Designing a nanobody against a four-helix bundle protein from Hallella

The target is a four-helix bundle protein from Hallella. Its site is mostly helical, with a basic stretch on one side, a more acidic stretch on the other, and hydrophobic side chains among them.

Target sequence: MTEYNAILEKSKRFAVRIVKLYRYLDKTKVPRALSDQILRSGTSIGANAAEAHLAPSSTDFYCKLGISLKEAKETEYWLYVLHGADFIDGRSYESINDDCVEILKILTAILKNRPNRTGKG

Starting nanobody: QVQLQESGGGLVQAGGSLTLSCAVSGLISSLYATGWFRQAPGKEREFVAAISDFSGKGYYTDSVKGRFTISRDNAKNTVFLQMNSLKPEDTAVYYCAAQGLGGGFFFGEAEGADYWGQGTQVTVSS

The two are predicted to dock like this:
Amino acid sequence: MTEYNAILEKSKRFAVRIVKLYRYLDKTKVPRALSDQILRSGTSIGANAAEAHLAPSSTDFYCKLGISLKEAKETEYWLYVLHGADFIDGRSYESINDDCVEILKILTAILKNRPNRTGKG
Amino acid sequence: QVQLQESGGGLVQAGGSLTLSCAVSGLISSLYATGWFRQAPGKEREFVAAISDFSGKGYYTDSVKGRFTISRDNAKNTVFLQMNSLKPEDTAVYYCAAQGLGGGFFFGEAEGADYWGQGTQVTVSS
């Protein structure tokens, strides 16, 4: 419950930070195909988490957060690529990757603590 | 619509300590990071330290690591910079700064900050 409220807030803030990163990558002539990938994945984390708020069932709620986790893992991958290709420096990478990792930790904790259905299905 | 007010600057002997405070008010929930830059005479403003509103982690420029500690009191909306083992090279005007919605993606550059305090002088005498 409290962790879900935290992920809603953090994922919105992270999405805005990703848009700012996208503008930086555009200004420094990083290939658009690469920038578009991280823009999509980084902003999708919060979009899916917000949709979970309106889920009609517990199963749908956790399914939407599972999609958010997948998008967060993809975003971590793209950040690694941007840094490894020298498109962002180490301090920049550490700062934004730490935010992404915080989101990964919160989502993982929520999904690990999912109540099992009766019969352990 | 964020206001930043620094305090705690002054004159101190080399090796001494000083604590800077930054009171943060306004739309605080819109902030991503709050921290400190400094500007010595004839030099460009440089990053000193920041605390992430996201994780609560502190980040420091290399020349102050191990000597300076940034912290936050969320109840008072105040960010502190504890400066220990001060050197004459630390003499500068220290500015509280905050990254909001308009700033860049990385606070460690001055362009990353949206909001600035008026500055407080720190003078370290040998």

Every structure and outcome here is computed, and none has been confirmed by experiment. Residues are numbered sequentially along each chain, not by an antibody scheme. Mutations are always in the binder, and each variant is compared with the template, the best design so far.

In the first template, the CDR1 backbone hydrogen bonds to target Arg13. CDR2 lies against target Phe14 and reaches Asp98. CDR3 hydrogen bonds through its backbone to target Lys20 and sets its own Phe105 against target Leu21 and Tyr24.

We begin with p.Tyr32Leu and p.Phe106Ala. Tyr32 in CDR1 rests on target Arg13, Val16 and Arg17, and Phe106 in CDR3 on target Arg91, Ser92 and Ser95. This variant is predicted to underperform the template. No reliable binding arrangement emerges. Losing aromatic surface probably costs packing, but the two effects cannot be separated.

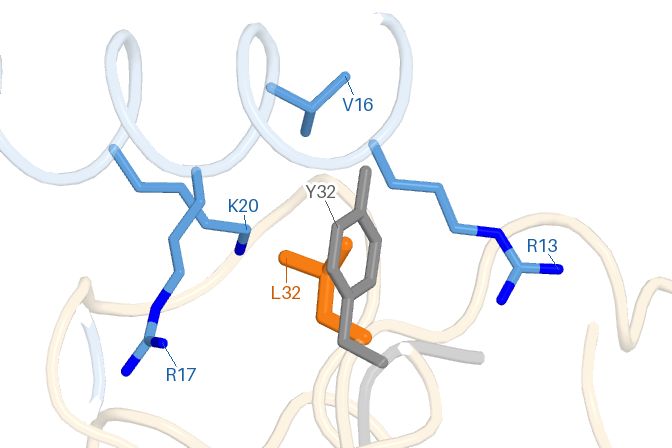
The p.Tyr32Leu mutation, with the old side chain gray, the new one orange, and target Arg13, Val16, Arg17 and Lys20 blue. Dashes in these pictures mark polar contacts in a single prediction; the discussion ignores those that don't recur across predictions.

Next come p.Leu101Asp and p.Gly102Asp in CDR3. The Leu101 backbone hydrogen bonds to target Lys20, which Gly102 only grazes. Predicted affinity is about unchanged. Both contacts persist, and binder Glu109 comes near the like-charged target Asp89. Neither new aspartate forms a salt bridge, so an acid placed near a lysine need not pair with it.

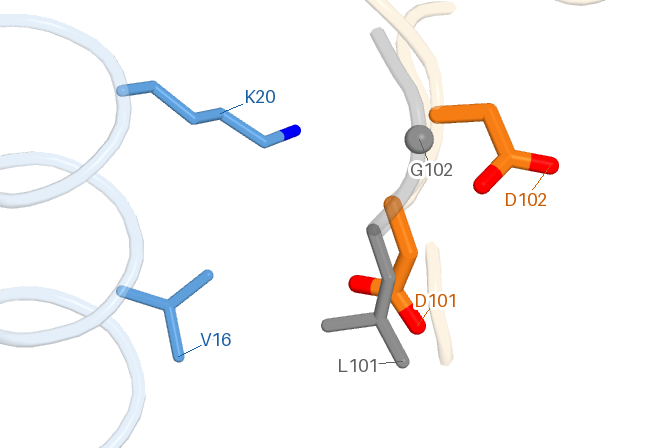
Mutations p.Leu101Asp and p.Gly102Asp beside target Val16 and Lys20.

In CDR1, p.Leu31Ile alters a residue whose backbone hydrogen bonds to target Arg13. If it is made, the binder is expected to bind about equally well. Isoleucine keeps the bond, as suits a contact made by the main chain.

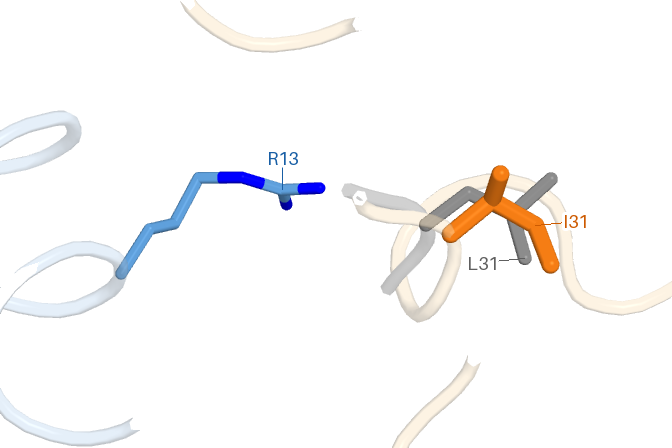
Mutation p.Leu31Ile beside target Arg13.

Consider p.Ala33Gly with p.Lys57Ala. Ala33 in CDR1 has no steady contact, while Lys57 in CDR2 forms a salt bridge with target Asp98. The modelled hold on the target loosens, and the binder cannot be placed with confidence. The missing charge, a more flexible backbone, or both could be responsible.

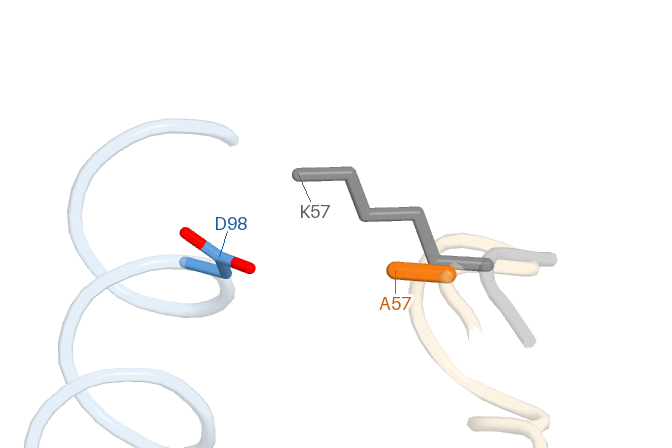
Mutation p.Lys57Ala beside target Asp98.

The single mutation p.Gly102Asn replaces the glycine that brushes target Lys20. As modelled, it appears to leave binding essentially unaffected. Asparagine touches that lysine just as lightly, suggesting room for a small polar side chain but little for it to do.

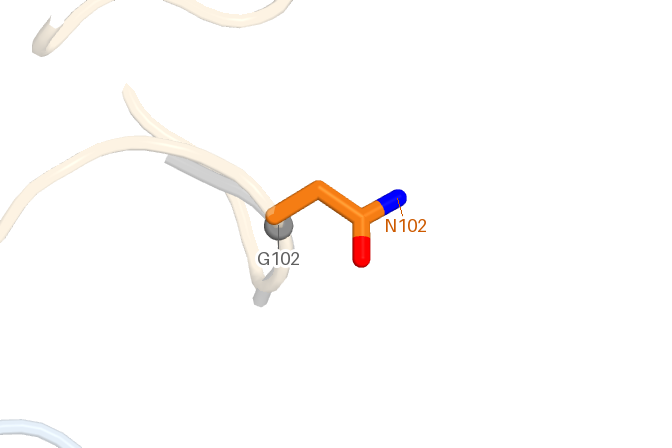
Mutation p.Gly102Asn, with no target residue near enough to draw.

Now take p.Leu101Pro and p.Gly103Tyr, at two CDR3 positions whose backbones hydrogen bond to target Lys20. The complex is predicted to be less tight than with the template. Its geometry is too uncertain to assign contacts. Proline restricts the backbone and tyrosine adds bulk, so either might disturb the loop.

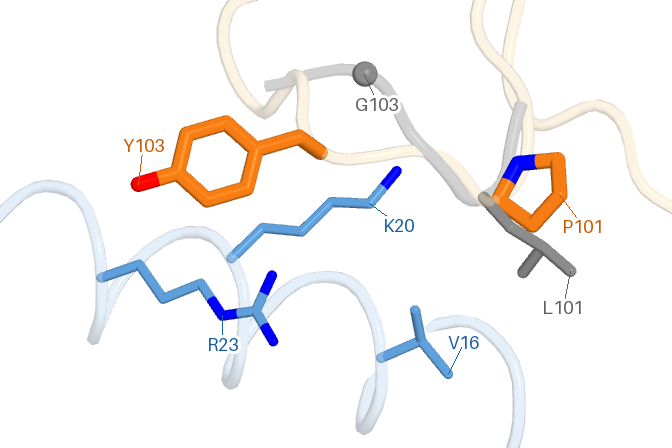
The p.Leu101Pro and p.Gly103Tyr variant laid onto the template's pose, with target Val16, Lys20 and Arg23.

Another pairing is p.Leu101Glu with p.Gly104Arg. Leu101 has its backbone bond to target Lys20, and Gly104 just reaches that residue. The binder carrying both falls short of the template in predicted binding. No dependable pose results. Arginine beside a basic helix is a plausible cause, though the glutamate may contribute.

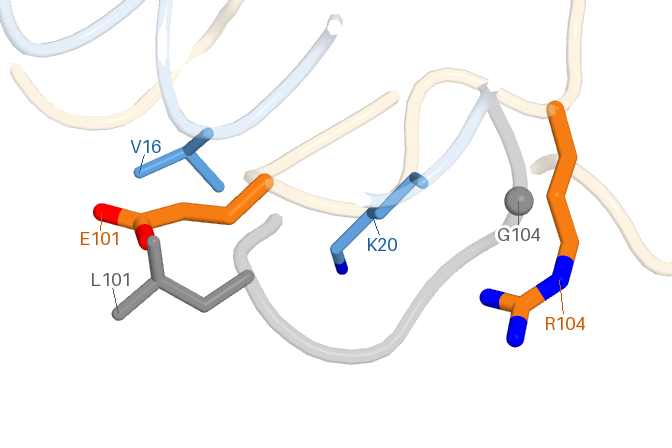
Mutations p.Leu101Glu and p.Gly104Arg with target Val16 and Lys20.

We turn to p.Phe54Ile with p.Leu101Pro. Phe54 in CDR2 lies against target Lys10, Phe14, Asp99, Glu102 and Ile103, with a backbone hydrogen bond to Lys10, while Leu101 bonds to target Lys20. Predicted affinity improves greatly, and this variant becomes the template.

Ile54 keeps the backbone bond and nestles against target Arg13, Phe14 and Asp99, whereas Pro101 only skims target Val16 and Lys20. Binder Ser52 gains a hydrogen bond to target Asp99, and binder Tyr32 and Ser55 now meet target Lys20 and Asp98, respectively. The smaller isoleucine may let CDR2 settle closer, and proline may steady CDR3, but neither is tested alone. Since proline is acceptable here, p.Gly103Tyr becomes the likelier cause of the loss when those two are paired.

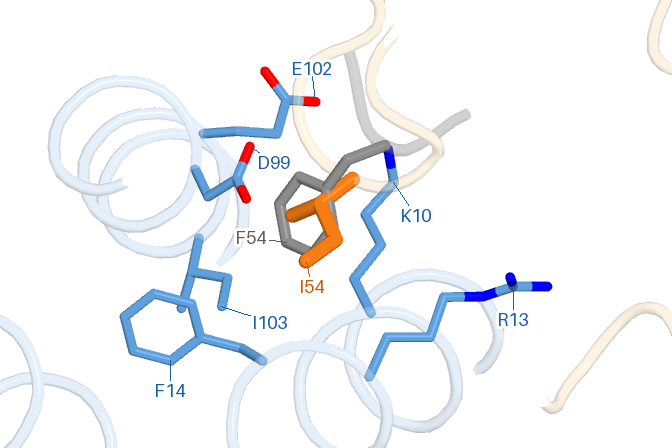
Mutation p.Phe54Ile among target Lys10, Arg13, Phe14, Asp99, Glu102 and Ile103.

Onto this template go p.Ser30Asp and p.Phe106Leu. Ser30 in CDR1 has no lasting contact, and Phe106 rests on target Arg91 and Ser92. With these made, the binder is expected to bind far better, and both are carried forward.

Asp30 lightly touches target Arg13 and Val16. Leu106 lies against target Tyr24, while binder Phe107 takes over target Arg91 and Ser92, adding a backbone hydrogen bond to the serine. Binder Asp53 loses a salt bridge to target Arg13. Leucine may allow CDR3 to reseat, and aspartate may suit the basic helix, though their shares are unknown.

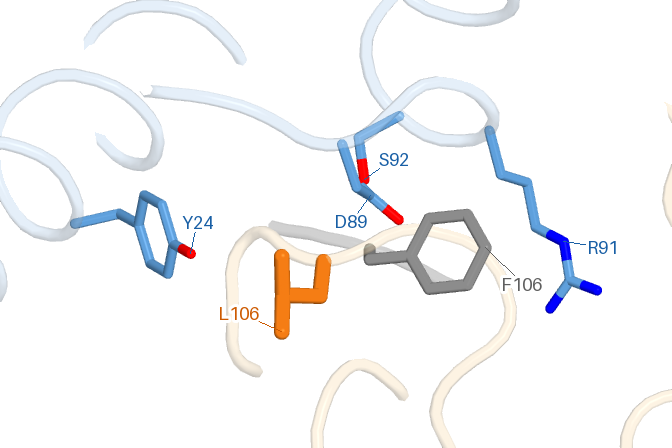
Mutation p.Phe106Leu with target Tyr24, Asp89, Arg91 and Ser92.

Within CDR2 we have p.Ser52Lys and p.Asp53Trp. Ser52 hydrogen bonds to target Asp99, and Asp53 grazes target Lys10 and Arg13. The computed hold loosens sharply. Lys52 forms a salt bridge with target Asp99 and bonds to the backbone of target Ser95, but sits near the positive target Arg17. Trp53 finds no steady partner. The binder shifts, and its residues 28, 29 and 31 lose their backbone bonds to target Arg13, which probably outweighs the new salt bridge.

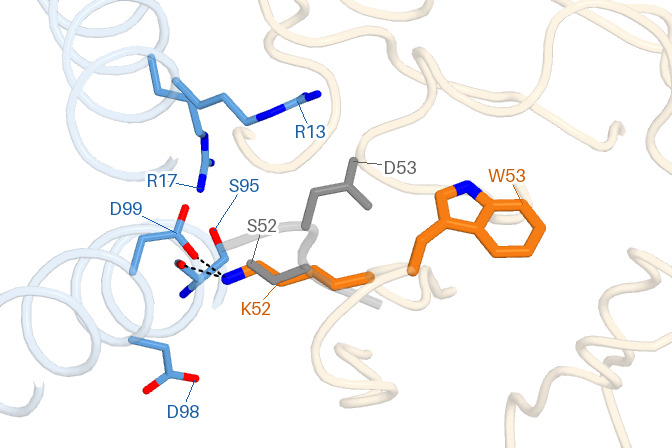
Mutations p.Ser52Lys and p.Asp53Trp with target Arg13, Arg17, Ser95, Asp98 and Asp99.

The next variant combines p.Tyr59Asn and p.Gly104Leu. Tyr59 in CDR2 covers target Glu94 and Ser95 and hydrogen bonds to Asp98, while the Gly104 backbone now bonds to target Lys20. In the model, the pair appears to impair binding severely. Asn59 touches target Arg91 instead, Leu104 leans on target Arg17 and Lys20, and binder Lys57 loses its salt bridge. Asparagine seems too short to replace tyrosine, and leucine may distort CDR3.

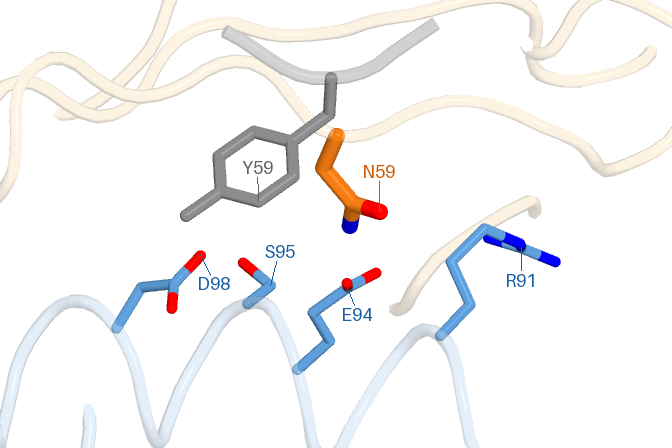
Mutation p.Tyr59Asn with target Arg91, Glu94, Ser95 and Asp98.

Now consider p.Leu31Thr and p.Ala113Tyr. Leu31 bonds through its backbone to target Arg13, and Ala113 in CDR3 has no regular contact. This complex is predicted to be less tight than the template's. Thr31 keeps the bond and Tyr113 gains no partner, so their own contacts do not explain the result. The effect may be indirect, since binder Phe107 loses packing against target Arg91 and Ser92.

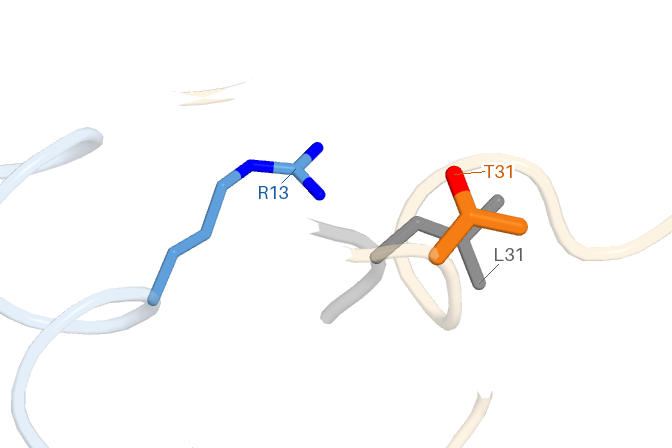
Mutation p.Leu31Thr beside target Arg13.

In CDR3, p.Gly104Ala accompanies p.Leu106Tyr. Gly104 bonds to target Lys20, and Leu106 lies on target Tyr24. This binder is predicted to underperform the template by a wide margin. Ala104 loses the bond, while Tyr106 occupies target Arg91, Ser92 and Ser95 at the expense of binder Phe107. This resembles the starting arrangement, suggesting that a ring at 106 competes with its neighbor, although losing glycine may also matter.

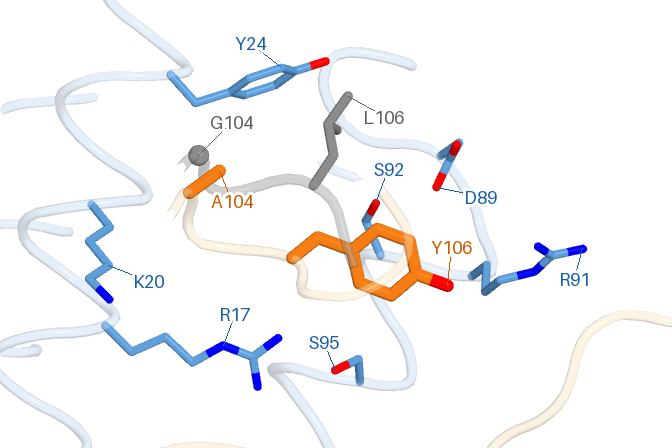
Mutations p.Gly104Ala and p.Leu106Tyr with target Lys20, Tyr24, Arg91, Ser92 and Ser95.

Take p.Lys57Tyr with p.Phe107Trp. Lys57 lies along target Asp98 in a salt bridge, and Phe107 covers target Arg91, Ser92 and Ser95. Predicted affinity is greatly reduced. Tyr57 still touches the aspartate but cannot pair with its charge, and Trp107 moves to target Arg17. The larger ring may not fit the phenylalanine's seat, but either mutation could be costly.

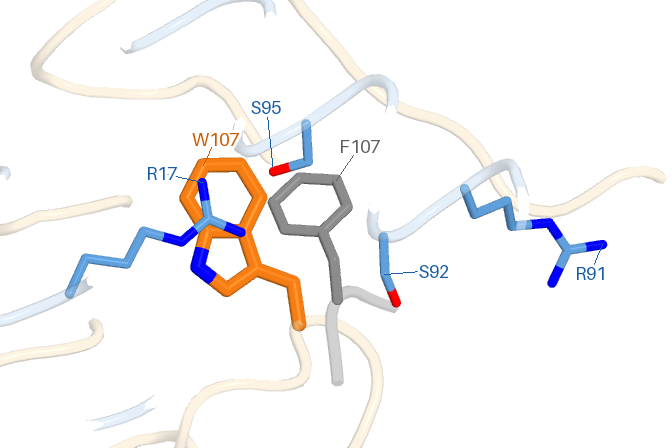
Mutation p.Phe107Trp with target Arg17, Arg91, Ser92 and Ser95.

Here p.Asp53Trp is made alone, replacing the aspartate that grazes target Lys10 and Arg13. The binder is expected to bind better, and it becomes the template. Trp53 rests against target Arg13, plausibly because a broad aromatic ring suits arginine's flat, positive group. Binder Ile54 also reaches target Ile103, and the Pro101 backbone bonds to target Arg23. The earlier loss with p.Ser52Lys therefore points to the lysine, alone or in combination with tryptophan.

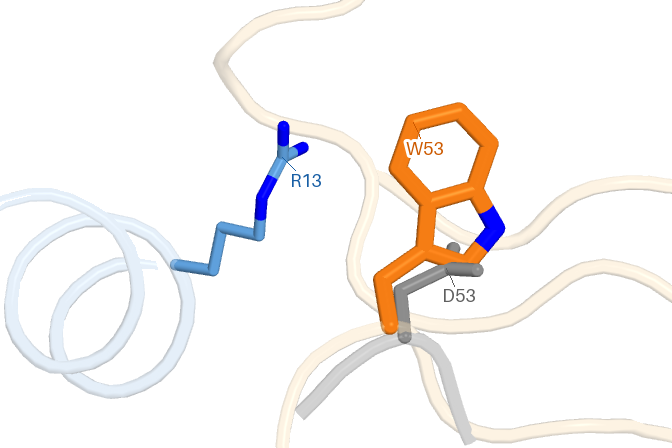
Mutation p.Asp53Trp beside target Arg13.

The mutation p.Lys57Arg exchanges the lysine paired with target Asp98 for another base. The modelled hold is about unchanged, and the template stays. Arg57 still lies against that aspartate, but lacks the salt bridge and approaches the like-charged target Lys105. The bridge itself thus seems dispensable here.

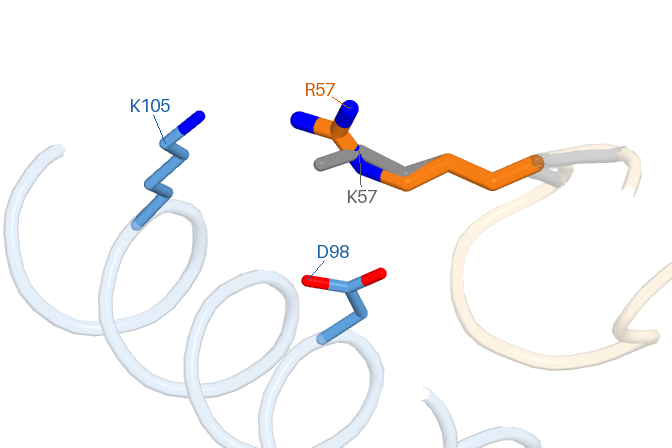
Mutation p.Lys57Arg with target Asp98 and Lys105.

Back in CDR3, p.Gly100Arg joins p.Leu106Val. The Gly100 backbone bonds to target Lys20, and Leu106 touches target Tyr24. As modelled, the pair appears to impair binding greatly. Neither new residue keeps a steady contact, and binder Asp30, Tyr32 and Pro101 lose contacts too. Arginine may be unwelcome by the basic helix, and valine may be too short to reach the tyrosine.

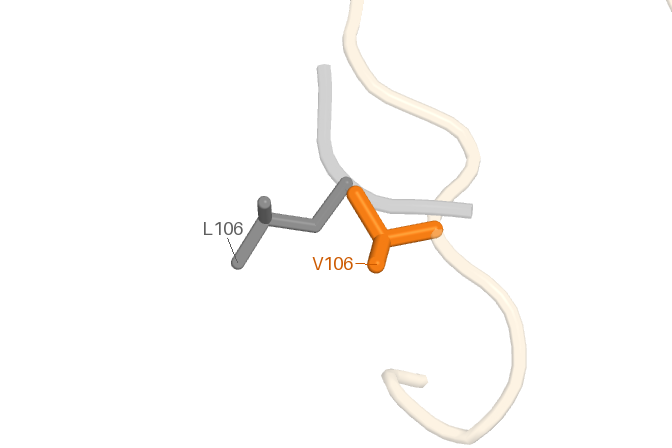
Mutation p.Leu106Val, with the old binder laid onto the new pose and no target residue near enough to draw.

The best design overall carries p.Ser30Asp, p.Asp53Trp, p.Phe54Ile, p.Leu101Pro and p.Phe106Leu. It is predicted to bind far better than the starting nanobody, with a confidently modelled interface.

Final sequence: QVQLQESGGGLVQAGGSLTLSCAVSGLISDLYATGWFRQAPGKEREFVAAISWISGKGYYTDSVKGRFTISRDNAKNTVFLQMNSLKPEDTAVYYCAAQGPGGGFLFGEAEGADYWGQGTQVTVSS

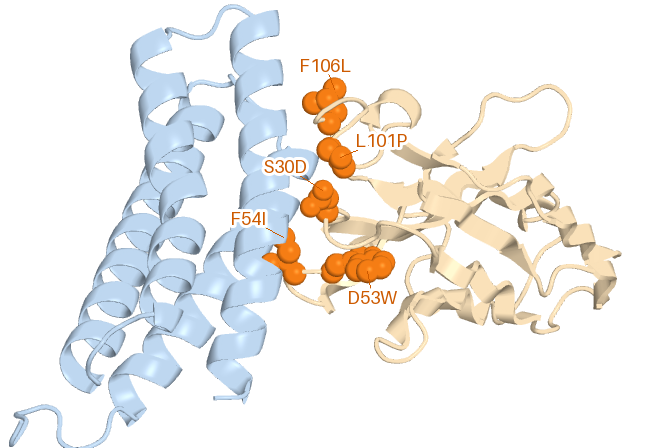
The whole final complex, with the target pale blue, the binder pale orange, and side chains that differ from the start as orange spheres.

What does this target want from a binder? Along its basic helix, the predictions favor backbone hydrogen bonds, from binder residues 28, 29 and 31 to target Arg13 and from binder glycines 100, 102 and 104 to target Lys20. Aromatic side chains at binder positions 32 and 53 lie against the basic residues, with tryptophan at 53 the only gain shown by a single mutation. Aspartate at 30 and proline at 101 accompany large gains, and both touch target Val16.

Across the rest of the site, the predictions favor a small hydrogen-bonding serine at binder position 52, a compact hydrophobic isoleucine at 54, lysine or arginine at 57, and tyrosine at 59 to reach target Asp98. In CDR3, Phe105, never varied, covers target Leu21, Tyr24, Ile88 and Ile96, followed by leucine at 106 and phenylalanine at 107. They disfavor lysine at 52, replacing glycine at 100, 103 or 104, a ring or a shorter side chain at 106, and a larger ring at 107. These warnings come from paired mutations, so each remains an inference.